Designing a minibinder for a Pseudomonas DUF3135 protein

A protein surface that mixes oily side chains with charged ones poses a chemical problem: a binder must cover the oily groups without burying the charges unpartnered. The largely helical site on this DUF3135 domain-containing protein from Pseudomonas is such a surface.

The target, possibly one domain of the full protein: MTEVISSERAIWDAFNEDHRFEGLRSIRKLHTDPMNELRRDFKGFREGKNELTPNTVPVLRFKLLRMLQLQHAVTSACDVISTDFEPVRARILKDFDTQFEAAYMAQVNTWLELIESGSPSA

The starting 84-residue minibinder: SSPQEALENIYERIQEVKRNLFSMSEEDLDEIKEELLEELEKIDISEEKKRSVASFIRNVFFLLKEALKDFLEIDKDIREISGQ

Co-folded model of the target and the binder:
């Protein structure tokens, strides 16, 4: 009798079965470690162990930017790995990288503005 | 439209999702993924090609959902420490 496989397990199995995407596990690992650093930092802020000061805001800004850059690299790796869309990808890639980067950087700037406007140090 | 144009439309739709990711929910992503898989089935291409493109769609949307979850977690944390 066949067991029903959970949706997470089925997605992971499909991801692993397509050898084109084998390298994405390594790339995702690079994203996972920076995300865990951010989780620890935010836990520290919530618990009062970390403070938002002129000395700590730039470190947080760097970690946010790094995390988004790595996430962009991970999601873009699928595009590079797949040959199904090669003609379209080659045509669009130049324009998309500019637009995609602008949208993600706009979000980073929004986060930085929230941090700076909410800081008690001013 | 030609099979090539239909494949191009799928790819362009995915890029639009990426540009608007932070305005979406996980439900939005699931819905769009299923729509693209349905459109793929209508394209006059081989079953082998359909399986390849379907695998790409599923893998891209898996990564987009992971990105959205991380984004939402960070956004919540930033708003909490900023008093918003």
């Amino acid at each position: 009798m066949t067991e029903v496989i959970s949706s997470e397990r089925a997605i992971w199995d499909a991801f692993n079965e397509d050898h084109r995407f084998e390298g994405l596990r390594s790339i995702r690992k690079l994203h996972t470690d920076p995300m865990n650093e951010l989780r620890r930092d935010f836990k520290g802020f919530r618990e009062g162990k970390n403070e938002l000061t002129p000395n700590t805001v730039p470190v947080l800004r760097f970690k946010l930017l790094r995390m988004l850059q790595l996430q962009h690299a991970v999601t873009s790796a699928c595009d590079v790995i797949s040959t199904d869309f090669e003609p379209v990808r080659a045509r669009i890639l130049k324009d998309f990288d500019t637009q995609f980067e602008a949208a993600y950087m706009a979000q980073v700037n929004t986060w930085l503005e929230l941090i700076e406007s909410g800081s008690p140090s001013a | 439209s030609s099979p090539q144009e239909a494949l191009e439309n799928i790819y362009e739709r995915i890029q639009e999702v990426k540009r608007n990711l932070f305005s979406m929910s996980e439900e939005d992503l699931d819905e769009i993924k299923e729509e693209l898989l349905e459109e793929l089935e209508k394209i006059d291409i081989s079953e082998e090609k359909k399986r390849s493109v379907a695998s790409f769609i599923r893998n891209v949307f898996f990564l987009l959902k992971e990105a959205l979850k991380d984004f939402l977690e960070i956004d919540k944390d930033i708003r909490e420490i900023s008093g918003q």

All structures and binding effects here, however reasonable they look, are computed rather than measured. Each mutant is made from the running best, which changes only where stated. Mutations always refer to the binder.

1. Problem: What does V60M do in the binder's third helix? Solution: It is predicted to improve binding. Val60 only grazes target Cys78, whereas methionine rests against both Cys78 and Thr75 of the target. The longer, flexible side chain probably fills space that valine cannot reach. This mutant becomes the running best.

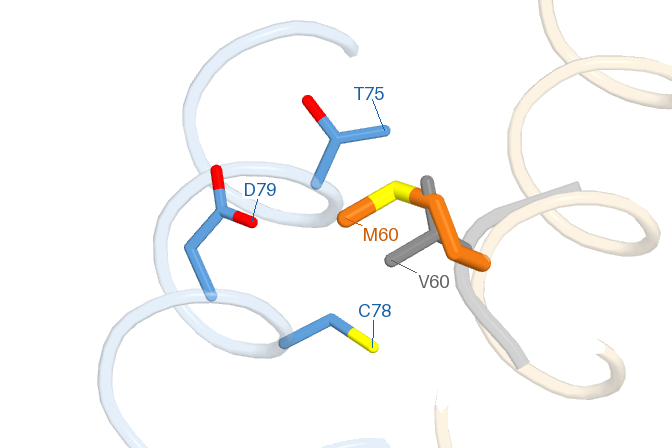
V60M near target Thr75, Cys78 and Asp79, with the old side chain gray, the new one orange and target residues blue. Here and below, any dashes link polar atoms that lie close in one sampled model; the text goes by what most predictions agree on, which may be fewer bonds.

2. Problem: How does Y11F fare in the first helix? Solution: It is about level by the score and is not kept. The ring stays against target Asp79, Phe85, Arg89 and Ile92, trading Val88 for Leu93. Binder Tyr11 has no hydrogen bond to target Asp79 in this running best, which may make its hydroxyl dispensable.

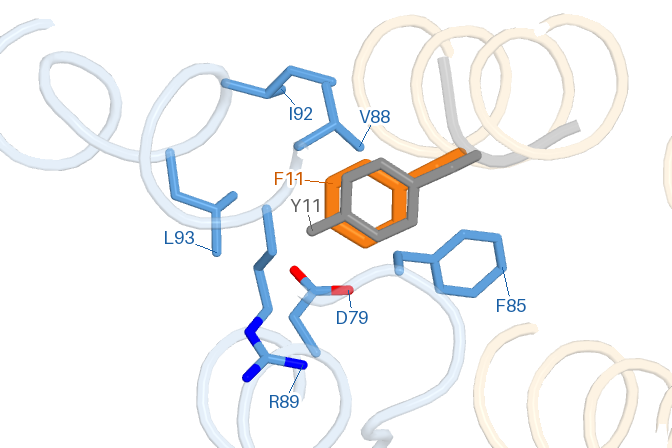
Y11F among target Asp79, Phe85, Val88, Arg89, Ile92 and Leu93.

3. Problem: What follows from D77S, late in the third helix? Solution: It is expected to help, and is carried forward. Serine keeps the contact with target Phe42 but gives up a salt bridge to target Arg46. Elsewhere, binder Tyr11 regains its hydrogen bond to target Asp79, while binder Asp70 loses polar contacts. These mixed changes do not clearly explain the gain.

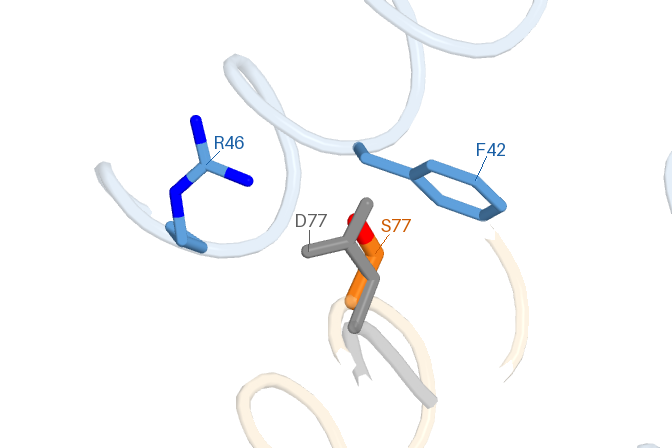
D77S beside target Phe42 and Arg46.

4. Problem: How does Q15H+F56L compare? Solution: It underperforms in silico. His15 touches target Ile92 and Phe96 just as glutamine does, but Leu56 loses the phenyl ring's contacts with target Cys78 and Phe85. Reduced packing at position 56 is a plausible cause, though neither mutation is tested alone.

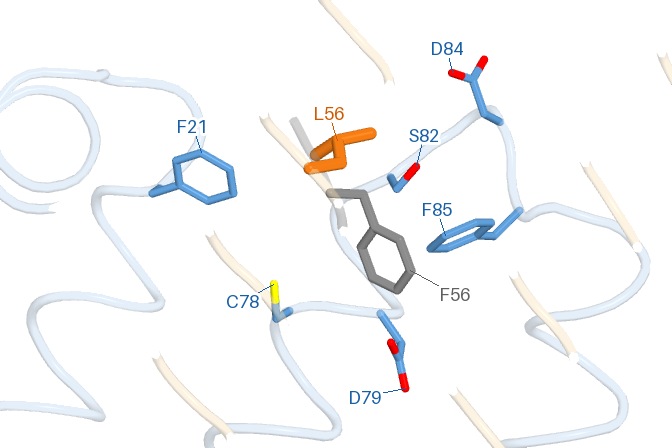
F56L with target Phe21, Cys78, Ser82 and Phe85.

5. Problem: What is the effect of E12L+R79F? Solution: The pair is predicted to impair binding severely. In the running best, Glu12 lies against target Ile92 and Arg79 against target Leu114. With both charges replaced by hydrophobic groups, the binder cannot be placed reliably, so there are no new contacts to interpret.

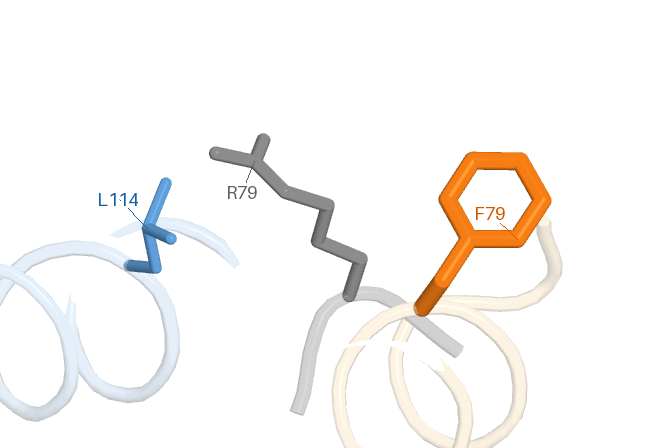
R79F near target Leu114, laid onto the earlier design's pose.

6. Problem: What happens with L7Y+R19S+E73V+E80W? Solution: This mutant is far inferior by the score. Beforehand, Leu7 touches target Phe85, Arg19 hydrogen-bonds to target Gln99, Glu73 pairs with target Arg39, and Glu80 brushes target Arg46. Removing those polar partners may matter, but no trustworthy arrangement of the complex emerges to show it.

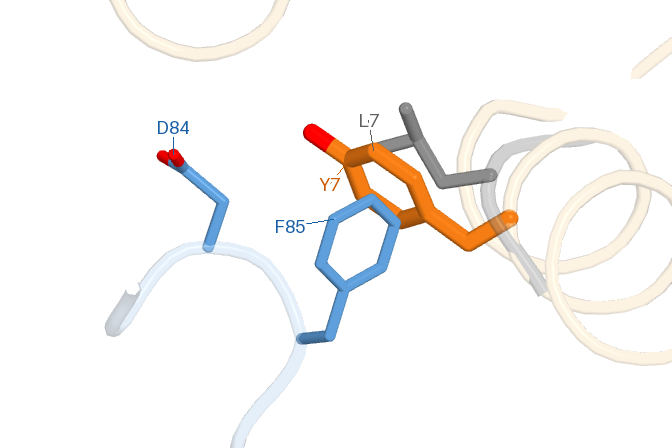
L7Y near target Asp84 and Phe85, overlaid on the earlier design's pose.

7. Problem: Where does N59V+K69D lead? Solution: It outperforms the running best in silico and replaces it. Asn59 touches target Phe21, while valine also reaches target Phe15 and Cys78. Asp69 has no lasting contact, forfeiting lysine's salt bridge to target Glu8. A nonpolar side chain plausibly suits the oily patch around position 59, although the two effects cannot be separated.

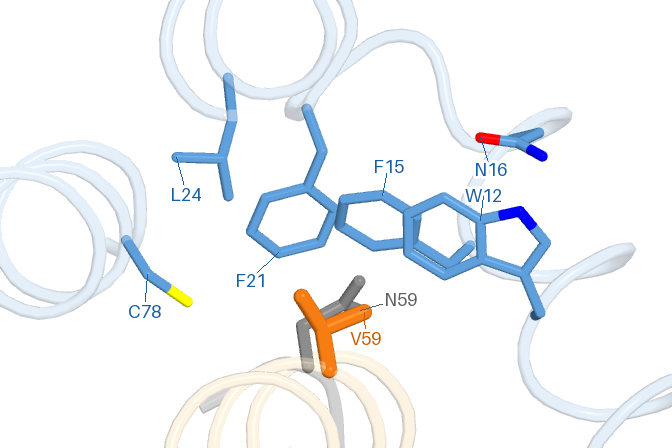
N59V amid target Phe15, Phe21, Leu24 and Cys78.

8. Problem: What does Y11F do in this background? Solution: It is expected to hurt. The ring again swaps target Val88 for Leu93, but this time the mutation also removes a hydrogen bond to target Asp79. The contrast with mutant 2 suggests that the hydroxyl matters when it has a partner.

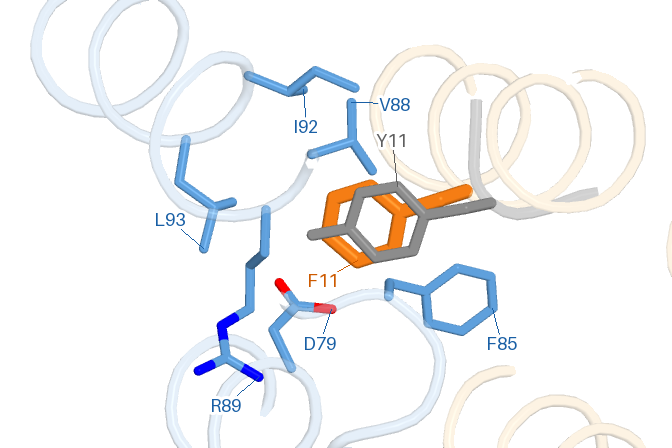
Y11F with target Asp79, Phe85, Val88 and Leu93.

9. Problem: How does A67F fare, midway along the third helix? Solution: It is predicted to impair binding. Alanine touches target Gln71, and phenylalanine adds target His31, Val74 and Thr75. However, binder Leu63 loses target Leu24, binder Tyr11 loses its hydrogen bond, and binder Asp70 changes polar partners. Accommodating the ring may cost more here than its packing returns.

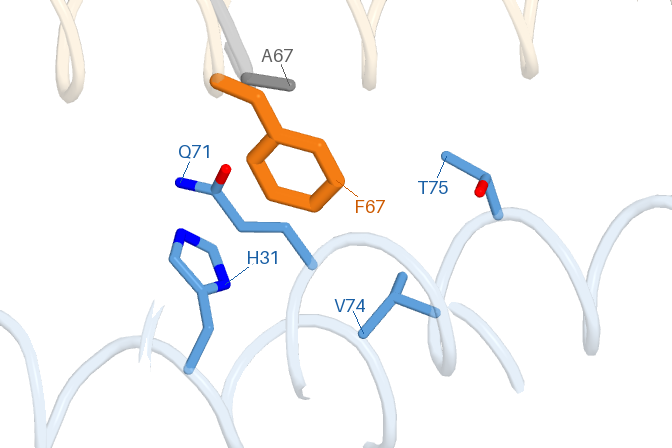
A67F beside target His31, Gln71, Val74 and Thr75.

10. Problem: What comes of E12N+V53L+L63I+F71Y? Solution: It underperforms badly in silico. Leu53 and Tyr71 keep their predecessors' partners, and Asn12 merely skims target Ile92. The clearest change is at position 63, where leucine reaches target Leu24, Arg28, Val74 and Cys78 but isoleucine retains only Val74. Branching nearer the backbone may fit poorly, though the other mutations could contribute.

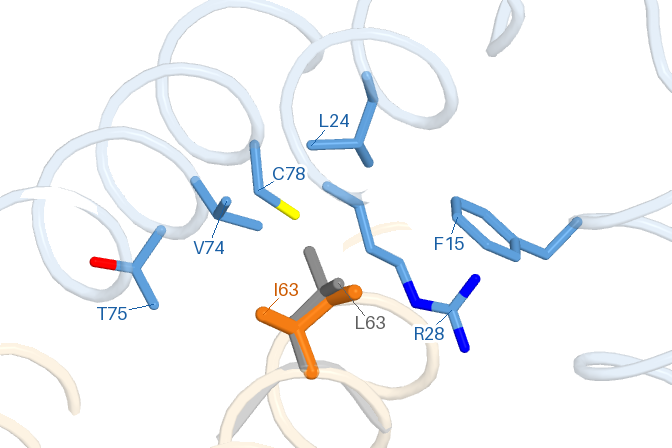
L63I among target Leu24, Arg28, Val74 and Cys78.

11. Problem: What does V53Y do opposite a target loop? Solution: It is inferior by the score. Valine sits against target Asp84 and Phe85, while tyrosine keeps only Phe85. Binder Tyr11 also loses contact with target Asp79, suggesting that the bulky ring disturbs the neighboring fit.

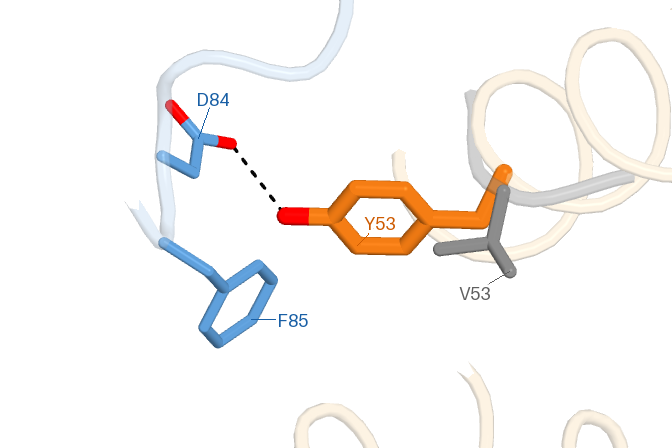
V53Y next to target Asp84 and Phe85.

12. Problem: How does E12D compare? Solution: Predicted binding is essentially unchanged, so the running best stays. Glu12 has no persistent partner here, and aspartate only brushes target Val88 and Ile92. Shortening a loosely engaged side chain while keeping its charge seems to matter little.

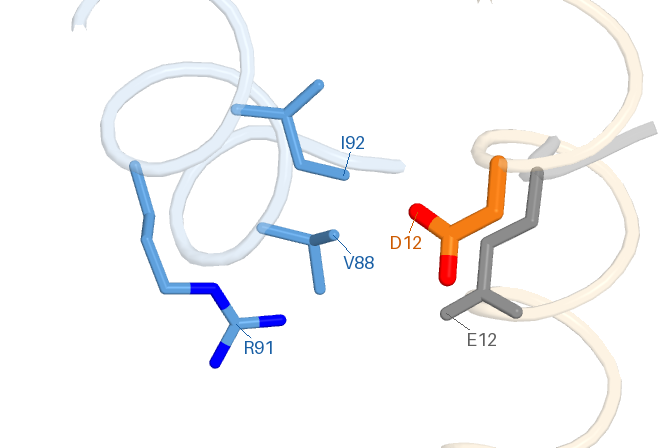
E12D near target Val88, Arg91 and Ile92.

13. Problem: What is the effect of Y11Q+F62N+L63F+A67Q? Solution: It is expected to hurt greatly. Gln11 touches target Ile81 and Phe85 but loses Asp79, Val88, Arg89 and Ile92. Phe63 loses target Val74, Asn62 meets target Trp12, and Gln67 makes only glancing contacts. Losing the ring at position 11 is a likely contributor, but it is not isolated.

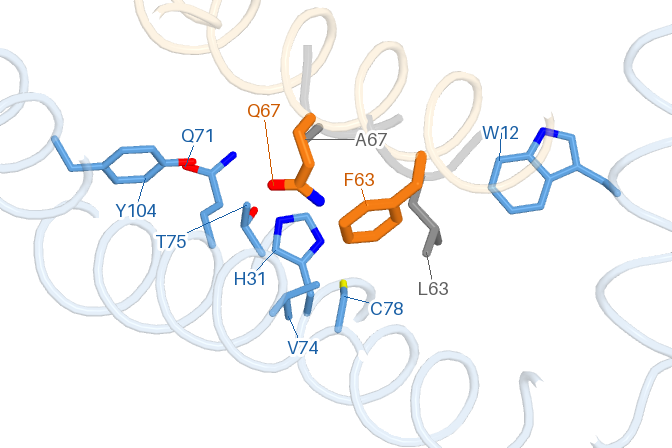
L63F+A67Q with target His31, Gln71, Val74, Thr75 and Cys78.

14. Problem: What happens with Y11F+E12D? Solution: The combination is predicted to impair binding. Asp12 gains a salt bridge to target Arg91, but Phe11 loses target Asp79 and Arg89. The result echoes mutant 8, and the new charge pair apparently cannot make up for tyrosine's contacts.

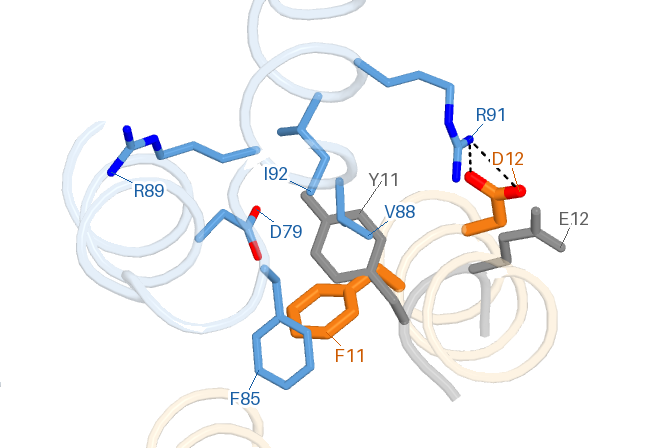
Y11F+E12D near target Asp79, Phe85, Arg89 and Arg91.

15. Problem: How does Y11F+E66P+A67D+F71Y fare? Solution: By the score it is far inferior, and its placement on the target is too uncertain to give contacts. Proline removes the acid that pairs with target Arg28 and may distort the third helix. Asp67 puts a charge where alanine meets target Gln71. Either could add to the cost of Y11F.

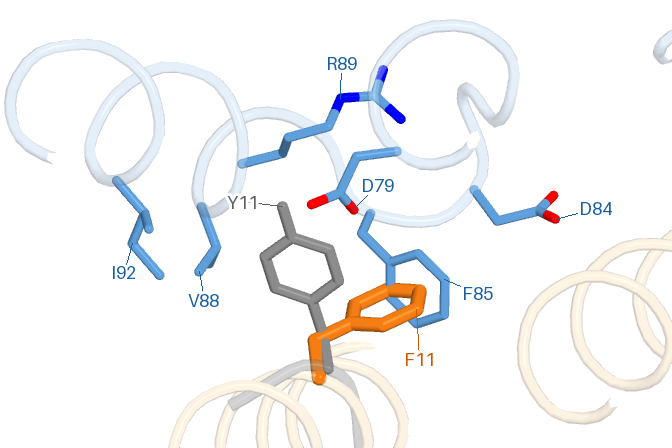
Y11F laid onto the earlier design's pose, near target Asp79, Phe85 and Ile92.

16. Problem: What follows from R58L+M60H+D75F+I78M? Solution: In silico, it underperforms by a wide margin. Leu58 finds target Ile5 and Ile11, and His60 hydrogen-bonds to target Asp79 but leaves Thr75. Phe75 adds packing while losing the hydrogen bond to target Trp111, and Met78 exchanges target Leu114 and Ile115 for Leu60. The lost interactions may outweigh the new ones, with no single mutation clearly responsible.

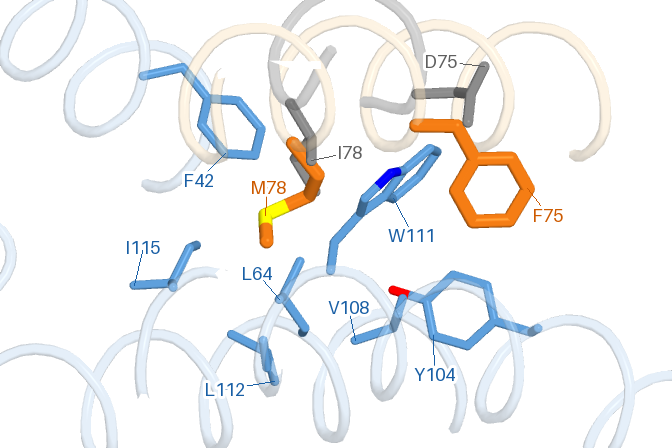
D75F+I78M among target Phe42, Leu64, Tyr104, Trp111 and Ile115.

17. Problem: What does D70S do? Solution: It roughly ties in silico and is not adopted. Serine preserves the hydrogen bond to target Gln71 while losing contact with target Met35. A small polar group seems sufficient in this background.

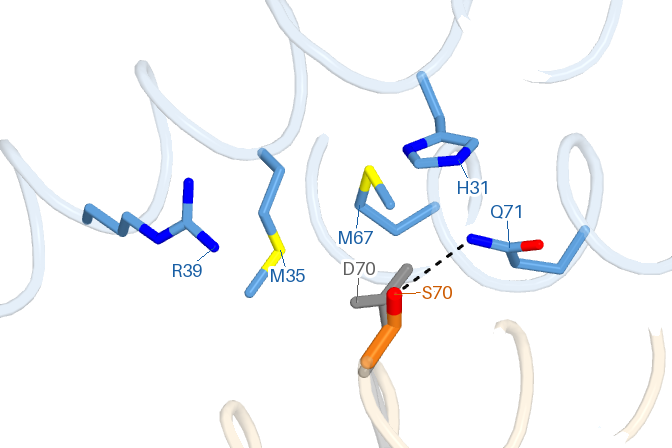
D70S beside target His31, Met35, Arg39 and Gln71.

18. Problem: What comes of F56Y+E66D+A67F+F71L? Solution: It is superior by the score and becomes the running best. Tyr56 keeps the ring's packing and adds a hydrogen bond to target Asp79, which binder Tyr11 relinquishes. Asp66 still pairs with target Arg28. Phe67 covers target His31, Gln71, Val74 and Thr75, while Leu71 makes only light contacts where phenylalanine lay against target Gln107 and Trp111. Since A67F alone underperforms, its companions evidently matter: the smaller Leu71 may make room, or the new hydrogen bond may offset the cost.

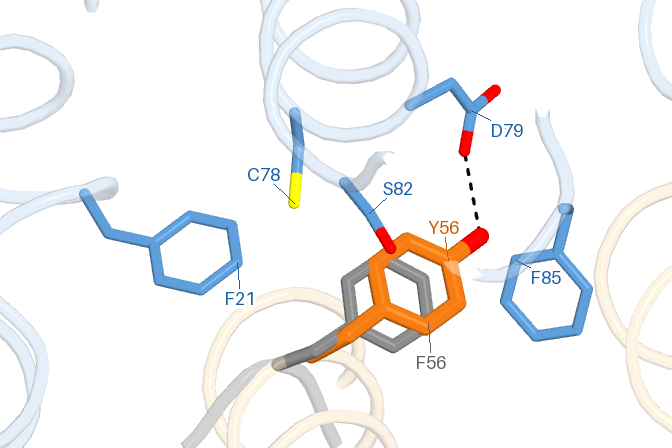
F56Y with target Cys78, Asp79, Ser82 and Phe85.

19. Problem: Where does K18S+F22Y lead in the first helix? Solution: It is predicted to impair binding sharply. Ser18 hydrogen-bonds to target Thr75 but loses lysine's salt bridge to target Asp79 and its contact with target Phe100. Tyr22 keeps target Gln107 but leaves Leu68 and Tyr104 for Trp111. Both the missing charge and the shifted ring could contribute.

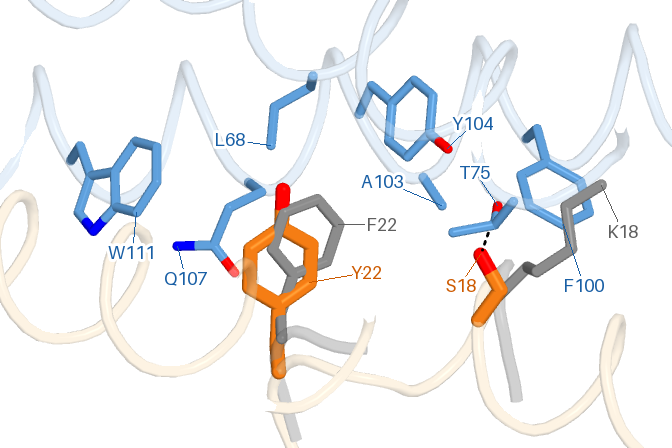
K18S+F22Y among target Leu68, Thr75, Phe100, Tyr104, Gln107 and Trp111.

The overall best is mutant 18, which carries F56Y+N59V+V60M+E66D+A67F+K69D+F71L+D77S. It far outperforms the starting design in silico, and its interface is predicted with confidence.

Its sequence: SSPQEALENIYERIQEVKRNLFSMSEEDLDEIKEELLEELEKIDISEEKKRSVASYIRVMFFLLKDFLDDLLEIDKSIREISGQ

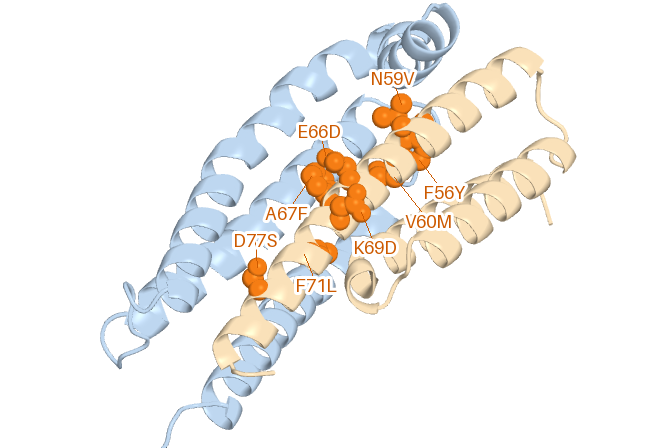
The final complex, with the target pale blue, the binder pale orange and side chains that differ from the start as orange spheres.

What does this target want from a binder? The predictions favor a hydrophobic stripe along the third helix. An aromatic ring at 56, valine at 59, methionine at 60 and leucine at 63 surround target Cys78. Farther along, isoleucines at 74, 78 and 81 gather around target Phe42, though their individual value is untested. On the first helix, the favored residues are tyrosine at 11 against target Phe85 and Ile92, and phenylalanine at 22 against target Leu68 and Tyr104.

The predictions also favor partners for the target's polar groups. Target Asp79 receives a positive charge from binder Lys18 and a hydroxyl from a binder tyrosine at 11 or 56. An acid at binder position 66 meets target Arg28, another at 73 meets target Arg39, and binder Asp75 accepts a hydrogen bond from target Trp111. Binder position 12 tolerates a shorter acid, and 70 and 77 accept serine.

The changes to avoid, by these predictions, are tyrosine at 53, removal of an engaged hydroxyl at 11, and phenylalanine at 67 without accompanying changes. Evidence from combined mutations also argues, less directly, against leucine at 56, reshaping binder Leu63, shortening binder Lys18 and putting proline in the third helix.